Scientist: The surface this binder covers has a largely nonpolar helix face, flanked by an acidic cluster and a proline-rich loop. It belongs to a response regulatory domain-containing protein from Verrucomicrobiota, and the binder is a helical minibinder of 65 residues.

The target sequence is MIQGNPTVSAPVKDAILLVDDEVPILEMYRSALSPHFEVSTASSVKDAQALLHTRSYKVVVADHMMPGGNGLSFLVRAREEYPGMARLLLTGYMKPEMMLRAVNEAAVFRYLLKPVPLADFIGAVKEAAKSVAN

The starting binder is QAREARRELRRAARRALAYLRRRKKELEEEAEEAEEDDEEQEEIRKKLKKTNRREEWVEKMLRSV

Modelled complex:
């Protein structure tokens, strides 16, 4: 067998975790972000925590409304356990107390109020990844 | 490359939209089956609200792609 093996390493894409309770929505997010990032997805807080335990991510994007717990509470815990990872909250609405928790407790890099334009979504994730030194 | 990524996103968004519309119908049927159960009706109403907001977002995204 003749091996025409290119030895050029591809640029390493930053690893991103997307957390949302519905797989078709996760696949849409992945399609939007995969040209720029190595994307992992989780459909529950439990699955997200398992992935975080097994590998590192520069950015996590969590939807607020998820089974078994809300995304904001998940991000508060993620701040404590993975402080070097940037956190984004994606939400369909914003109550004042939720905004205060996102800023003060979870220290999110940004929260995004749906509906968010695609370019703004991609741009926010790129900015979050850049904010993480490595 | 950019054209391929855009086409792939459009296909994924169409699949998400089809799922959301199907989910909406399922929730409406659950509401009919729940009849007068107030707790179940309120839970279904929250799920419908979430599904409607997601549908709107995906539709807007499709128009921009």
């Amino acid at each position: 067998m003749i091996q025409g093996n290119p030895t050029v390493s591809a640029p390493v894409k930053d690893a991103i975790l997307l957390v949302d309770d519905e797989v078709p929505i996760l696949e849409m997010y992945r399609s939007a972000l995969s040209p720029h990032f190595e994307v992992s997805t989780a459909s529950s807080v439990k699955d997200a925590q398992a992935l975080l335990h097994t590998r590192s991510y520069k950015v996590v994007v969590a939807d607020h409304m998820m089974p078994g717990g809300n995304g904001l509470s998940f991000l508060v815990r993620a701040r404590e356990e993975y402080p070097g990872m940037a956190r984004l909250l994606l939400t369909g609405y914003m109550k004042p107390e939720m905004m205060l928790r996102a800023v003060n407790e979870a220290a999110v890099f940004r929260y995004l109020l749906k509906p968010v334009p695609l370019a703004d979504f991609i741009g926010a994730v790129k900015e979050a990844a850049k904010s993480v030194a490595n | 490359q950019a054209r391929e990524a855009r086409r792939e996103l459009r296909r994924a968004a169409r699949r998400a939209l089809a799922y959301l519309r199907r989910r909406k119908k399922e929730l409406e049927e659950e509401a009919e089956e729940a009849e007068e159960d107030d707790e179940e009706q309120e839970e279904i109403r929250k799920k419908l609200k979430k599904t409607n907001r997601r549908e709107e977002w995906v539709e807007k995204m499709l128009r921009s792609v």

Colleague: All the structures and binding outcomes here are computed, not measured. Each design mutates the binder and is compared with the reference, the best design so far.

Scientist: Binder Ala16, in helix 1, rests on target Pro24 and Met28, and Val58, in helix 2, also touches Met28. Is p.Ala16Val+p.Val58Ala predicted to damage the interface?

Colleague: Yes, binding likely suffers greatly. No reliable bound structure emerges. Valine may crowd a tight spot while alanine leaves a gap, but their effects can't be separated.

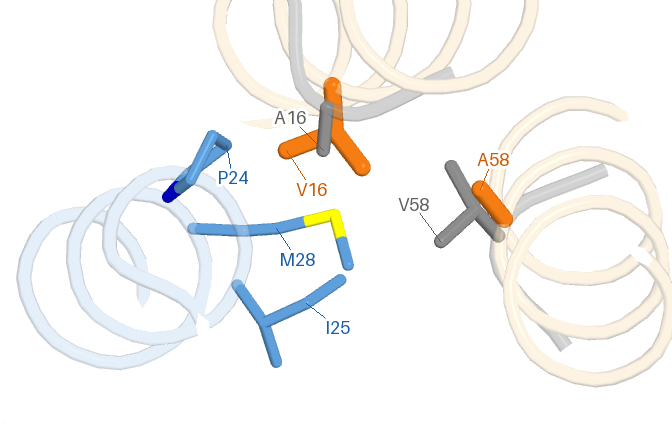
The p.Ala16Val+p.Val58Ala mutations near target Pro24, Ile25 and Met28, with old side chains gray, new ones orange and target residues blue. Each close-up shows one of several predicted models, with close polar atoms joined by dashes; the discussion ignores those that don't recur across predictions.

Scientist: Binder Tyr19, in helix 1, hydrogen-bonds to target Glu22 and lies against it and Pro24. What's the predicted outcome of p.Tyr19Phe?

Colleague: No meaningful shift, so the reference stays. Phenylalanine loses the hydrogen bond but keeps the packing, suggesting the hydroxyl adds little.

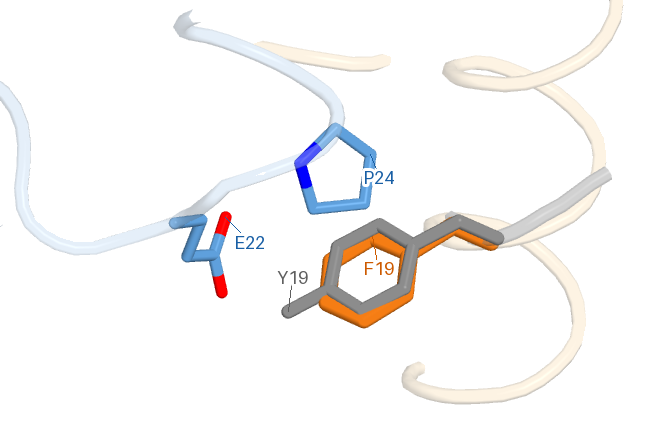
The p.Tyr19Phe mutation beside target Glu22 and Pro24.

Scientist: Binder Arg53, in helix 2, touches target Gly92 and hydrogen-bonds to its backbone. Does p.Arg53Gly favour or disfavour predicted binding?

Colleague: It favours binding in the model and becomes the reference. Gly53 only grazes target Pro115, so the contacts don't explain the gain.

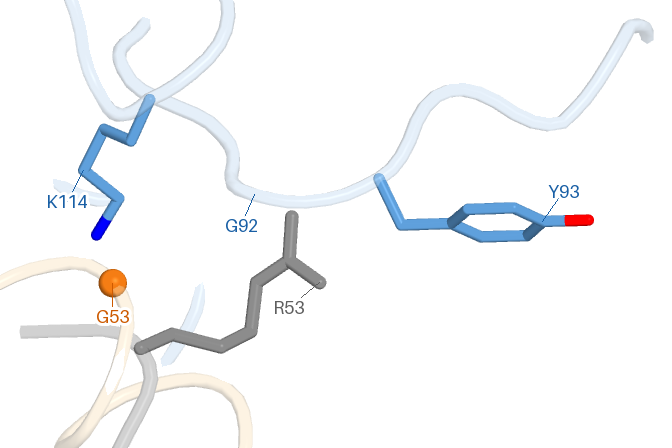
The p.Arg53Gly mutation near target Gly92, Tyr93 and Lys114.

Scientist: Binder Leu9, in helix 1, sits against target Ser31 and Ala32. Is p.Leu9Glu a predicted gain-of-affinity mutation?

Colleague: No, predicted affinity falls. Glu9 touches target Ala32 and Leu118, nonpolar neighbours that probably compensate poorly for the water a carboxylate gives up.

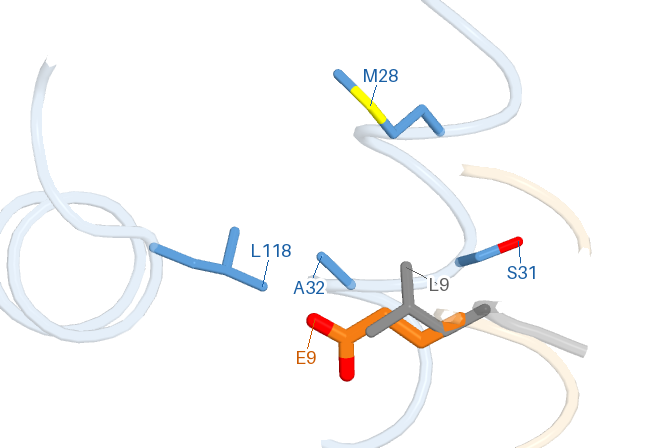
The p.Leu9Glu mutation among target Met28, Ser31, Ala32 and Leu118.

Scientist: Binder Arg54, in helix 2, forms salt bridges with target Asp20, Glu22 and Asp63 and touches Ile25, but lies near the target's positive Lys114. True or false: p.Arg54Ser strengthens predicted binding.

Colleague: False; modelled binding gets weaker. Ser54 hydrogen-bonds to target Glu22 and Lys114, and binder Lys50 picks up target Asp20, but binder Tyr19 loses its bond to Glu22. The new contacts apparently don't repay the losses.

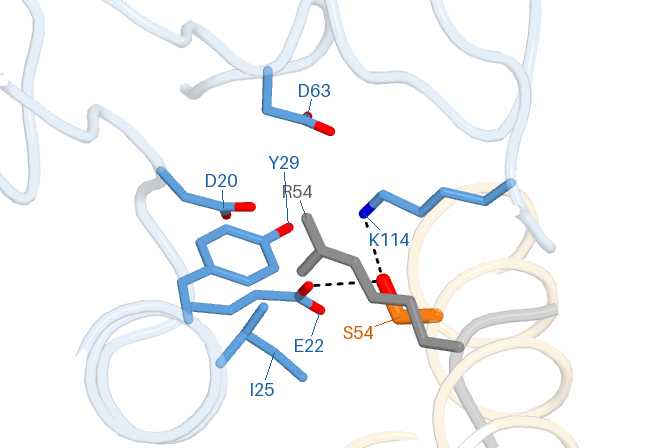
The p.Arg54Ser mutation near target Asp20, Glu22, Asp63 and Lys114.

Scientist: Binder Arg54 keeps those salt bridges, and Met61, further along helix 2, contacts target Met28 and Leu118. Would p.Arg54Glu+p.Met61Phe be expected to raise or lower binding?

Colleague: Lower it, most likely. Glu54 pairs with target Lys114 but faces Asp20, Glu22 and Asp63, while Phe61 keeps methionine's partners. Charge repulsion is plausible, though neither mutation is isolated.

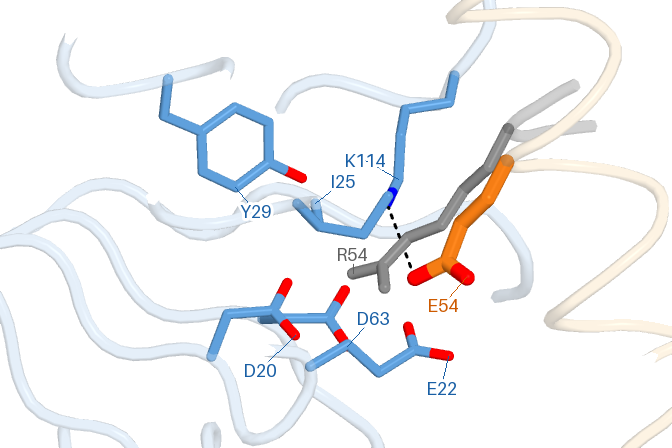
The p.Arg54Glu mutation near target Asp20, Glu22, Asp63 and Lys114.

Scientist: Would p.Arg54Gln, replacing that same salt-bridging arginine, damage the modelled interface?

Colleague: Yes, binding likely suffers. Gln54 hydrogen-bonds only to target Glu22, probably too little to replace the salt bridges.

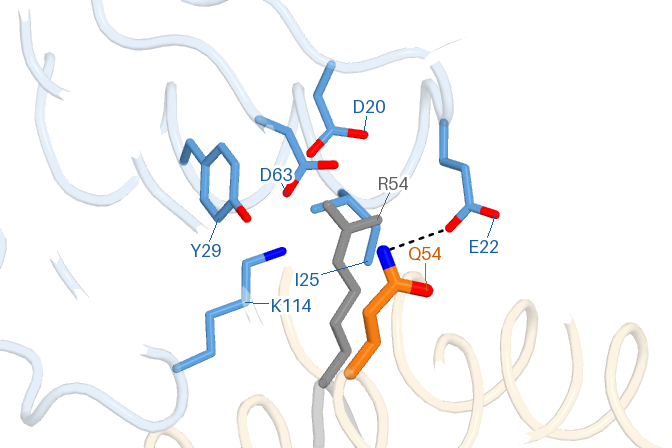
The p.Arg54Gln mutation near target Asp20, Glu22, Asp63 and Lys114.

Scientist: Binder Ala16 meets target Pro24 and Met28. Binder Trp57, in helix 2, covers target Tyr29, Pro115 and Val116 and hydrogen-bonds to Val116's backbone. What's the predicted outcome of p.Ala16Asn+p.Trp57Glu?

Colleague: A large reduction, with no dependable placement of the binder. Both mutations bring polar groups to a mostly nonpolar surface, and either could be responsible.

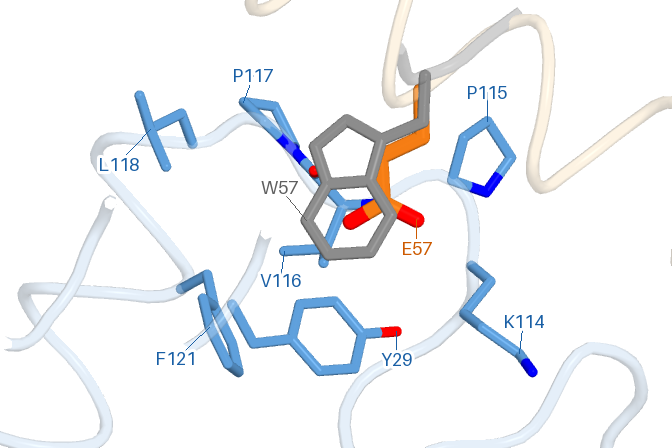
The p.Trp57Glu mutation, overlaid on the reference pose, near target Tyr29, Pro115 and Val116.

Scientist: Take binder Arg54 again, between the target's acids and Lys114. Does p.Arg54Asn favour or disfavour predicted binding?

Colleague: It favours binding in the model, giving a new reference. Asn54 hydrogen-bonds to target Glu22 and Lys114. Binder Lys50 gains salt bridges to target Asp20 and Glu22, and binder Lys60 reaches target Pro115. A short amide may fit these mixed charges well, but serine has the same partners, so the contacts explain this only partly.

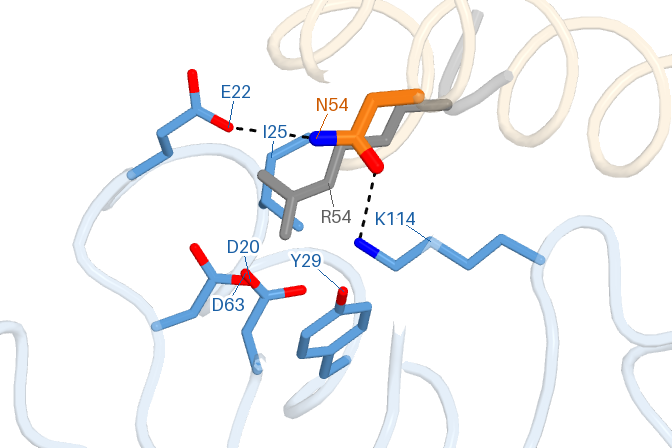
The p.Arg54Asn mutation near target Asp20, Glu22, Asp63 and Lys114.

Scientist: Binder Tyr19 still bonds to target Glu22 and leans on Pro24. Is p.Tyr19Leu a predicted gain-of-affinity mutation?

Colleague: No, it reduces predicted affinity. Leu19 touches only Pro24. Binder Thr51 gains a hydrogen bond to Glu22, but binder Lys50 loses its salt bridge there. Since phenylalanine is tolerated, the ring's broad surface seems to matter.

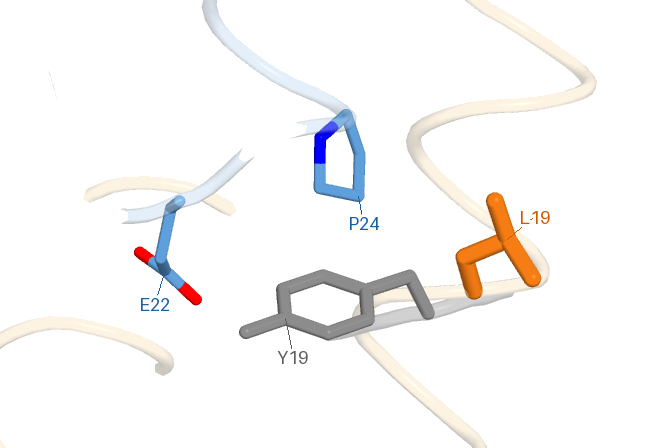
The p.Tyr19Leu mutation beside target Glu22 and Pro24.

Scientist: Binder Leu9 contacts target Ser31 and Ala32, and binder Ala16 contacts target Pro24. True or false: p.Leu9Val+p.Ala16Phe strengthens predicted binding.

Colleague: False; modelled binding gets much weaker, and no trustworthy complex results. Every design enlarging Ala16 fares badly, suggesting little room there, although each carries another mutation.

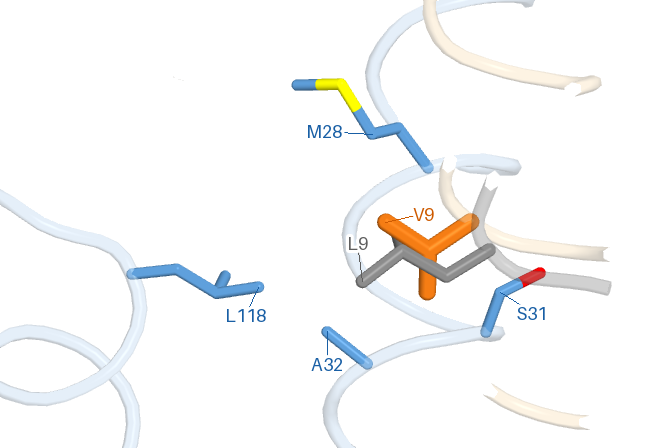
The p.Leu9Val mutation among target Met28, Ser31, Ala32 and Leu118.

Scientist: Binder Lys50, in helix 2, pairs with target Asp20, Asp21, Glu22 and Asp63, touches Met65 and bonds to its backbone. Binder Met61 contacts target Met28 and Leu118. Should p.Lys50His+p.Met61Phe raise or lower predicted binding?

Colleague: Lower it, most likely. His50 hydrogen-bonds to Glu22 and touches Met65, but the salt bridges vanish. Phe61 keeps the same neighbours, so the lost charge is the likelier, unproven cause.

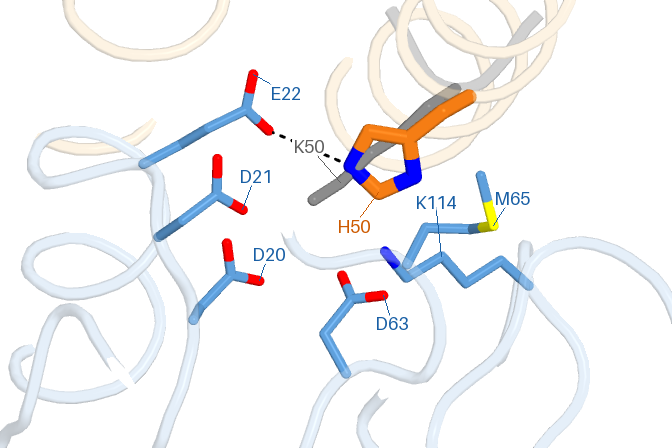
The p.Lys50His mutation near target Asp20, Asp21, Glu22, Asp63 and Met65.

Scientist: Binder Trp57 now spans target Met28, Tyr29, Leu90, Lys114, Pro115 and Val116, with its bond to Val116's backbone. Does p.Trp57Leu damage the modelled interface?

Colleague: Yes, binding likely suffers. Leu57 keeps Met28, Tyr29 and Val116 but loses the rest, including the hydrogen bond, and binder Lys50 lets go of target Glu22. Those lost polar contacts may contribute.

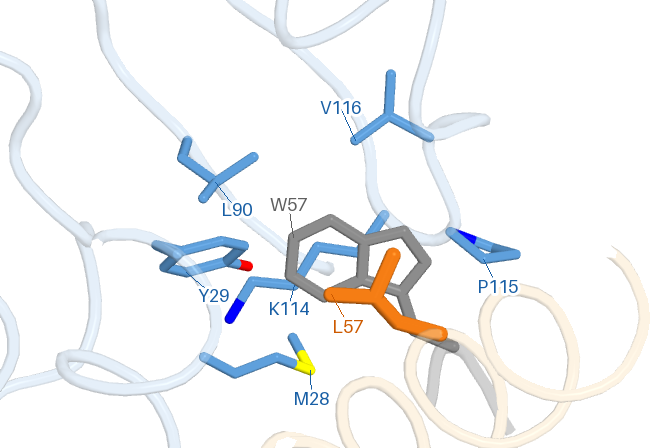
The p.Trp57Leu mutation near target Met28, Tyr29, Pro115 and Val116.

Scientist: Binder Asn54 hydrogen-bonds to target Glu22 and Lys114. What's the predicted outcome of p.Asn54Leu?

Colleague: A large reduction, with no credible bound arrangement. Leucine is similar in size but its side chain cannot hydrogen-bond, so it probably leaves those charges unsatisfied.

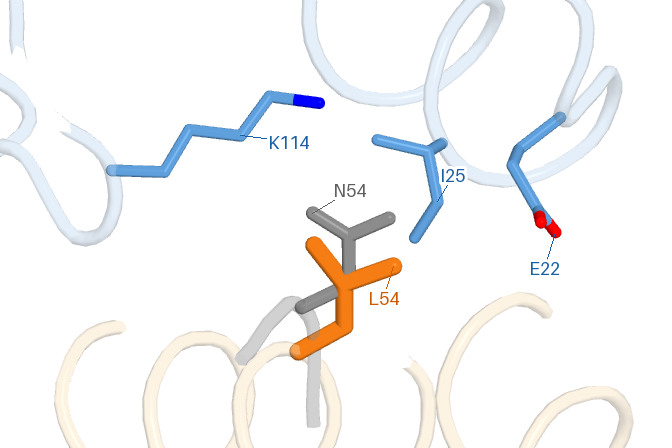
The p.Asn54Leu mutation near target Glu22, Ile25 and Lys114.

Scientist: In helix 1, binder Glu8 skims target Ser31, while Leu9 rests on Ser31 and Ala32. Does p.Glu8His+p.Leu9Val favour or disfavour predicted binding?

Colleague: It disfavours binding in the model. Both positions keep their partners, so the contacts offer no explanation. Valine's shorter reach or poorer helix propensity might contribute.

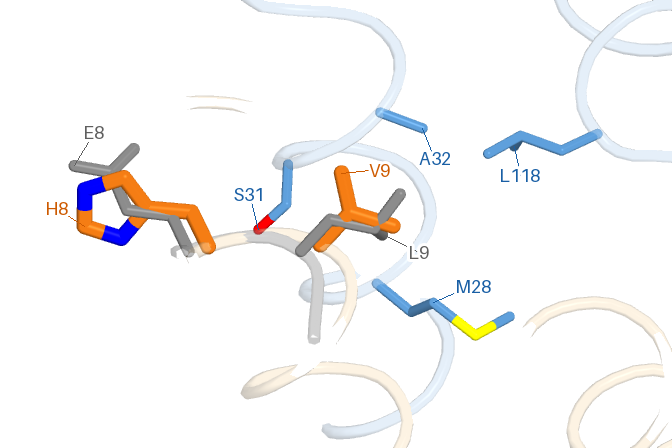
The p.Glu8His+p.Leu9Val mutations near target Ser31, Ala32 and Leu118.

Scientist: Binder Arg23, in helix 1, has no lasting target contact, while Trp57 stretches from target Met28 and Tyr29 to Val116. Is p.Arg23Lys+p.Trp57Thr a predicted gain of affinity?

Colleague: Yes, predicted affinity improves greatly, and this becomes the reference. Lys23 forms a salt bridge with target Glu22. Thr57 touches target Pro115 and keeps the Val116 backbone bond that leucine loses. Binder Glu56, Lys60 and Met61 gain contacts with target Pro115, Pro117 and Tyr29, respectively. Helix 2 may settle closer, but neither mutation can take sole credit.

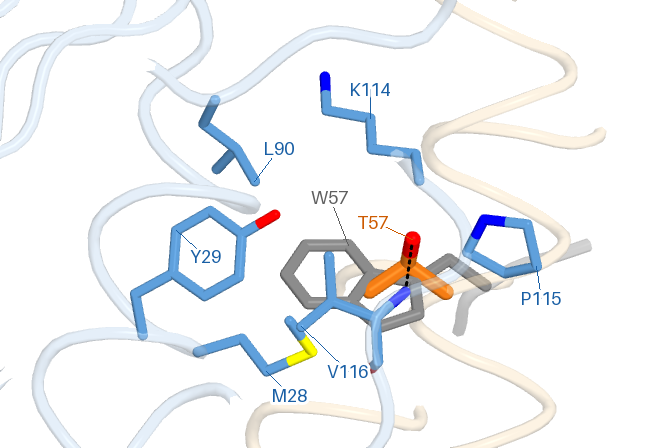
The p.Trp57Thr mutation near target Met28, Tyr29, Pro115 and Val116.

Scientist: Binder Lys60 lies on target Pro115 and Pro117, and binder Met61 on target Met28, Tyr29, Leu118 and Phe121. True or false: p.Lys60Leu+p.Met61Phe strengthens predicted binding.

Colleague: True, modelled binding improves, and the reference takes both. Leu60 keeps the prolines and Phe61 adds Pro117. Binder Leu9 and Ala16 gain target Met28, though Thr57 leaves Pro115. Fuller nonpolar packing probably helps. Phe61 also appears in weaker designs and is never tested alone, so its share is unknown.

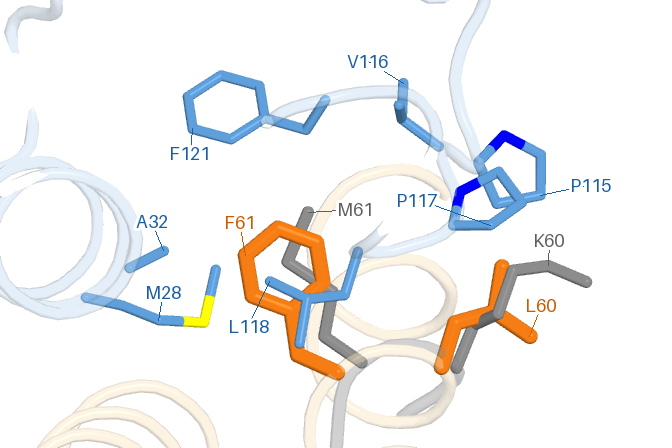
The p.Lys60Leu+p.Met61Phe mutations near target Met28, Pro115, Pro117, Leu118 and Phe121.

Scientist: Binder Glu8 only brushes target Ser31. Would p.Glu8Lys be expected to raise or lower binding?

Colleague: Neither; binding likely stays the same, as does the reference. Lys8 is just as peripheral, which may be why reversing the charge matters little.

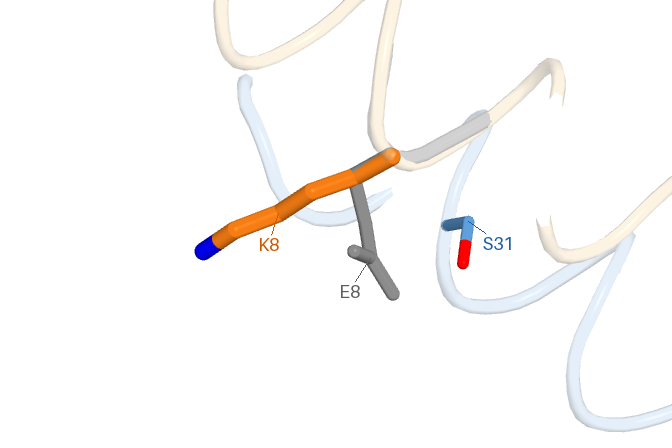
The p.Glu8Lys mutation beside target Ser31.

Scientist: Binder Gln1, at the chain's start, and Ala31, in helix 1, make no stable target contacts. Does p.Gln1Met+p.Ala31Glu damage the modelled interface?

Colleague: No, binding likely holds. Neither replacement engages the target, and the reference stands.

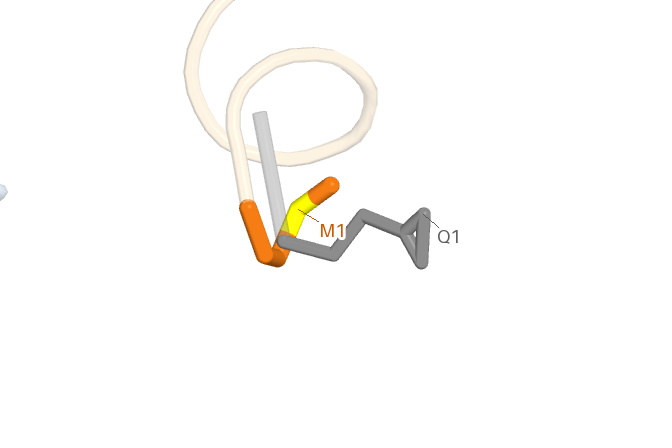
The p.Gln1Met mutation, with no target residue close enough to draw.

Scientist: Which design is best overall?

Colleague: The one carrying p.Arg23Lys+p.Arg53Gly+p.Arg54Asn+p.Trp57Thr+p.Lys60Leu+p.Met61Phe. It is predicted to bind far better than the start, with a confidently modelled interface.

Its sequence is QAREARRELRRAARRALAYLRRKKKELEEEAEEAEEDDEEQEEIRKKLKKTNGNEETVELFLRSV

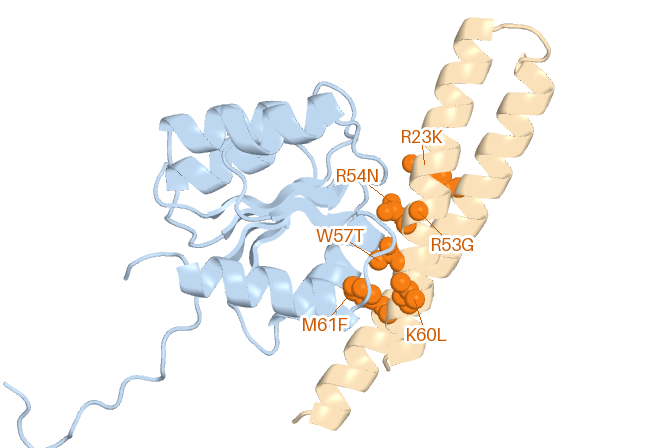
The final complex, with the target pale blue, the binder pale orange and side chains that differ from the start as orange spheres.

Scientist: What does this target want from a binder?

Colleague: The predictions favour nonpolar packing around target Met28, from binder Leu9, Ala12, Ala13, Ala16, Val58 and Phe61. Along the target's proline-rich loop, they favour binder Leu60 and Phe61 together, and a residue at 57 that bonds to target Val116's backbone. Threonine serves there, at least alongside Lys23.

At the acidic cluster, they favour lysines at binder positions 23 and 50, an aromatic ring at 19, and asparagine at 54 linking target Glu22 and Lys114. Glycine is preferred to arginine at 53, for unclear reasons.

They argue against glutamate at binder position 9, leucine at 19, 54 or 57, and serine or glutamine at 54. Paired mutations also caution, less certainly, against valine at 9, bulk at 16, losing the charge at 50, and acids at 54 or 57.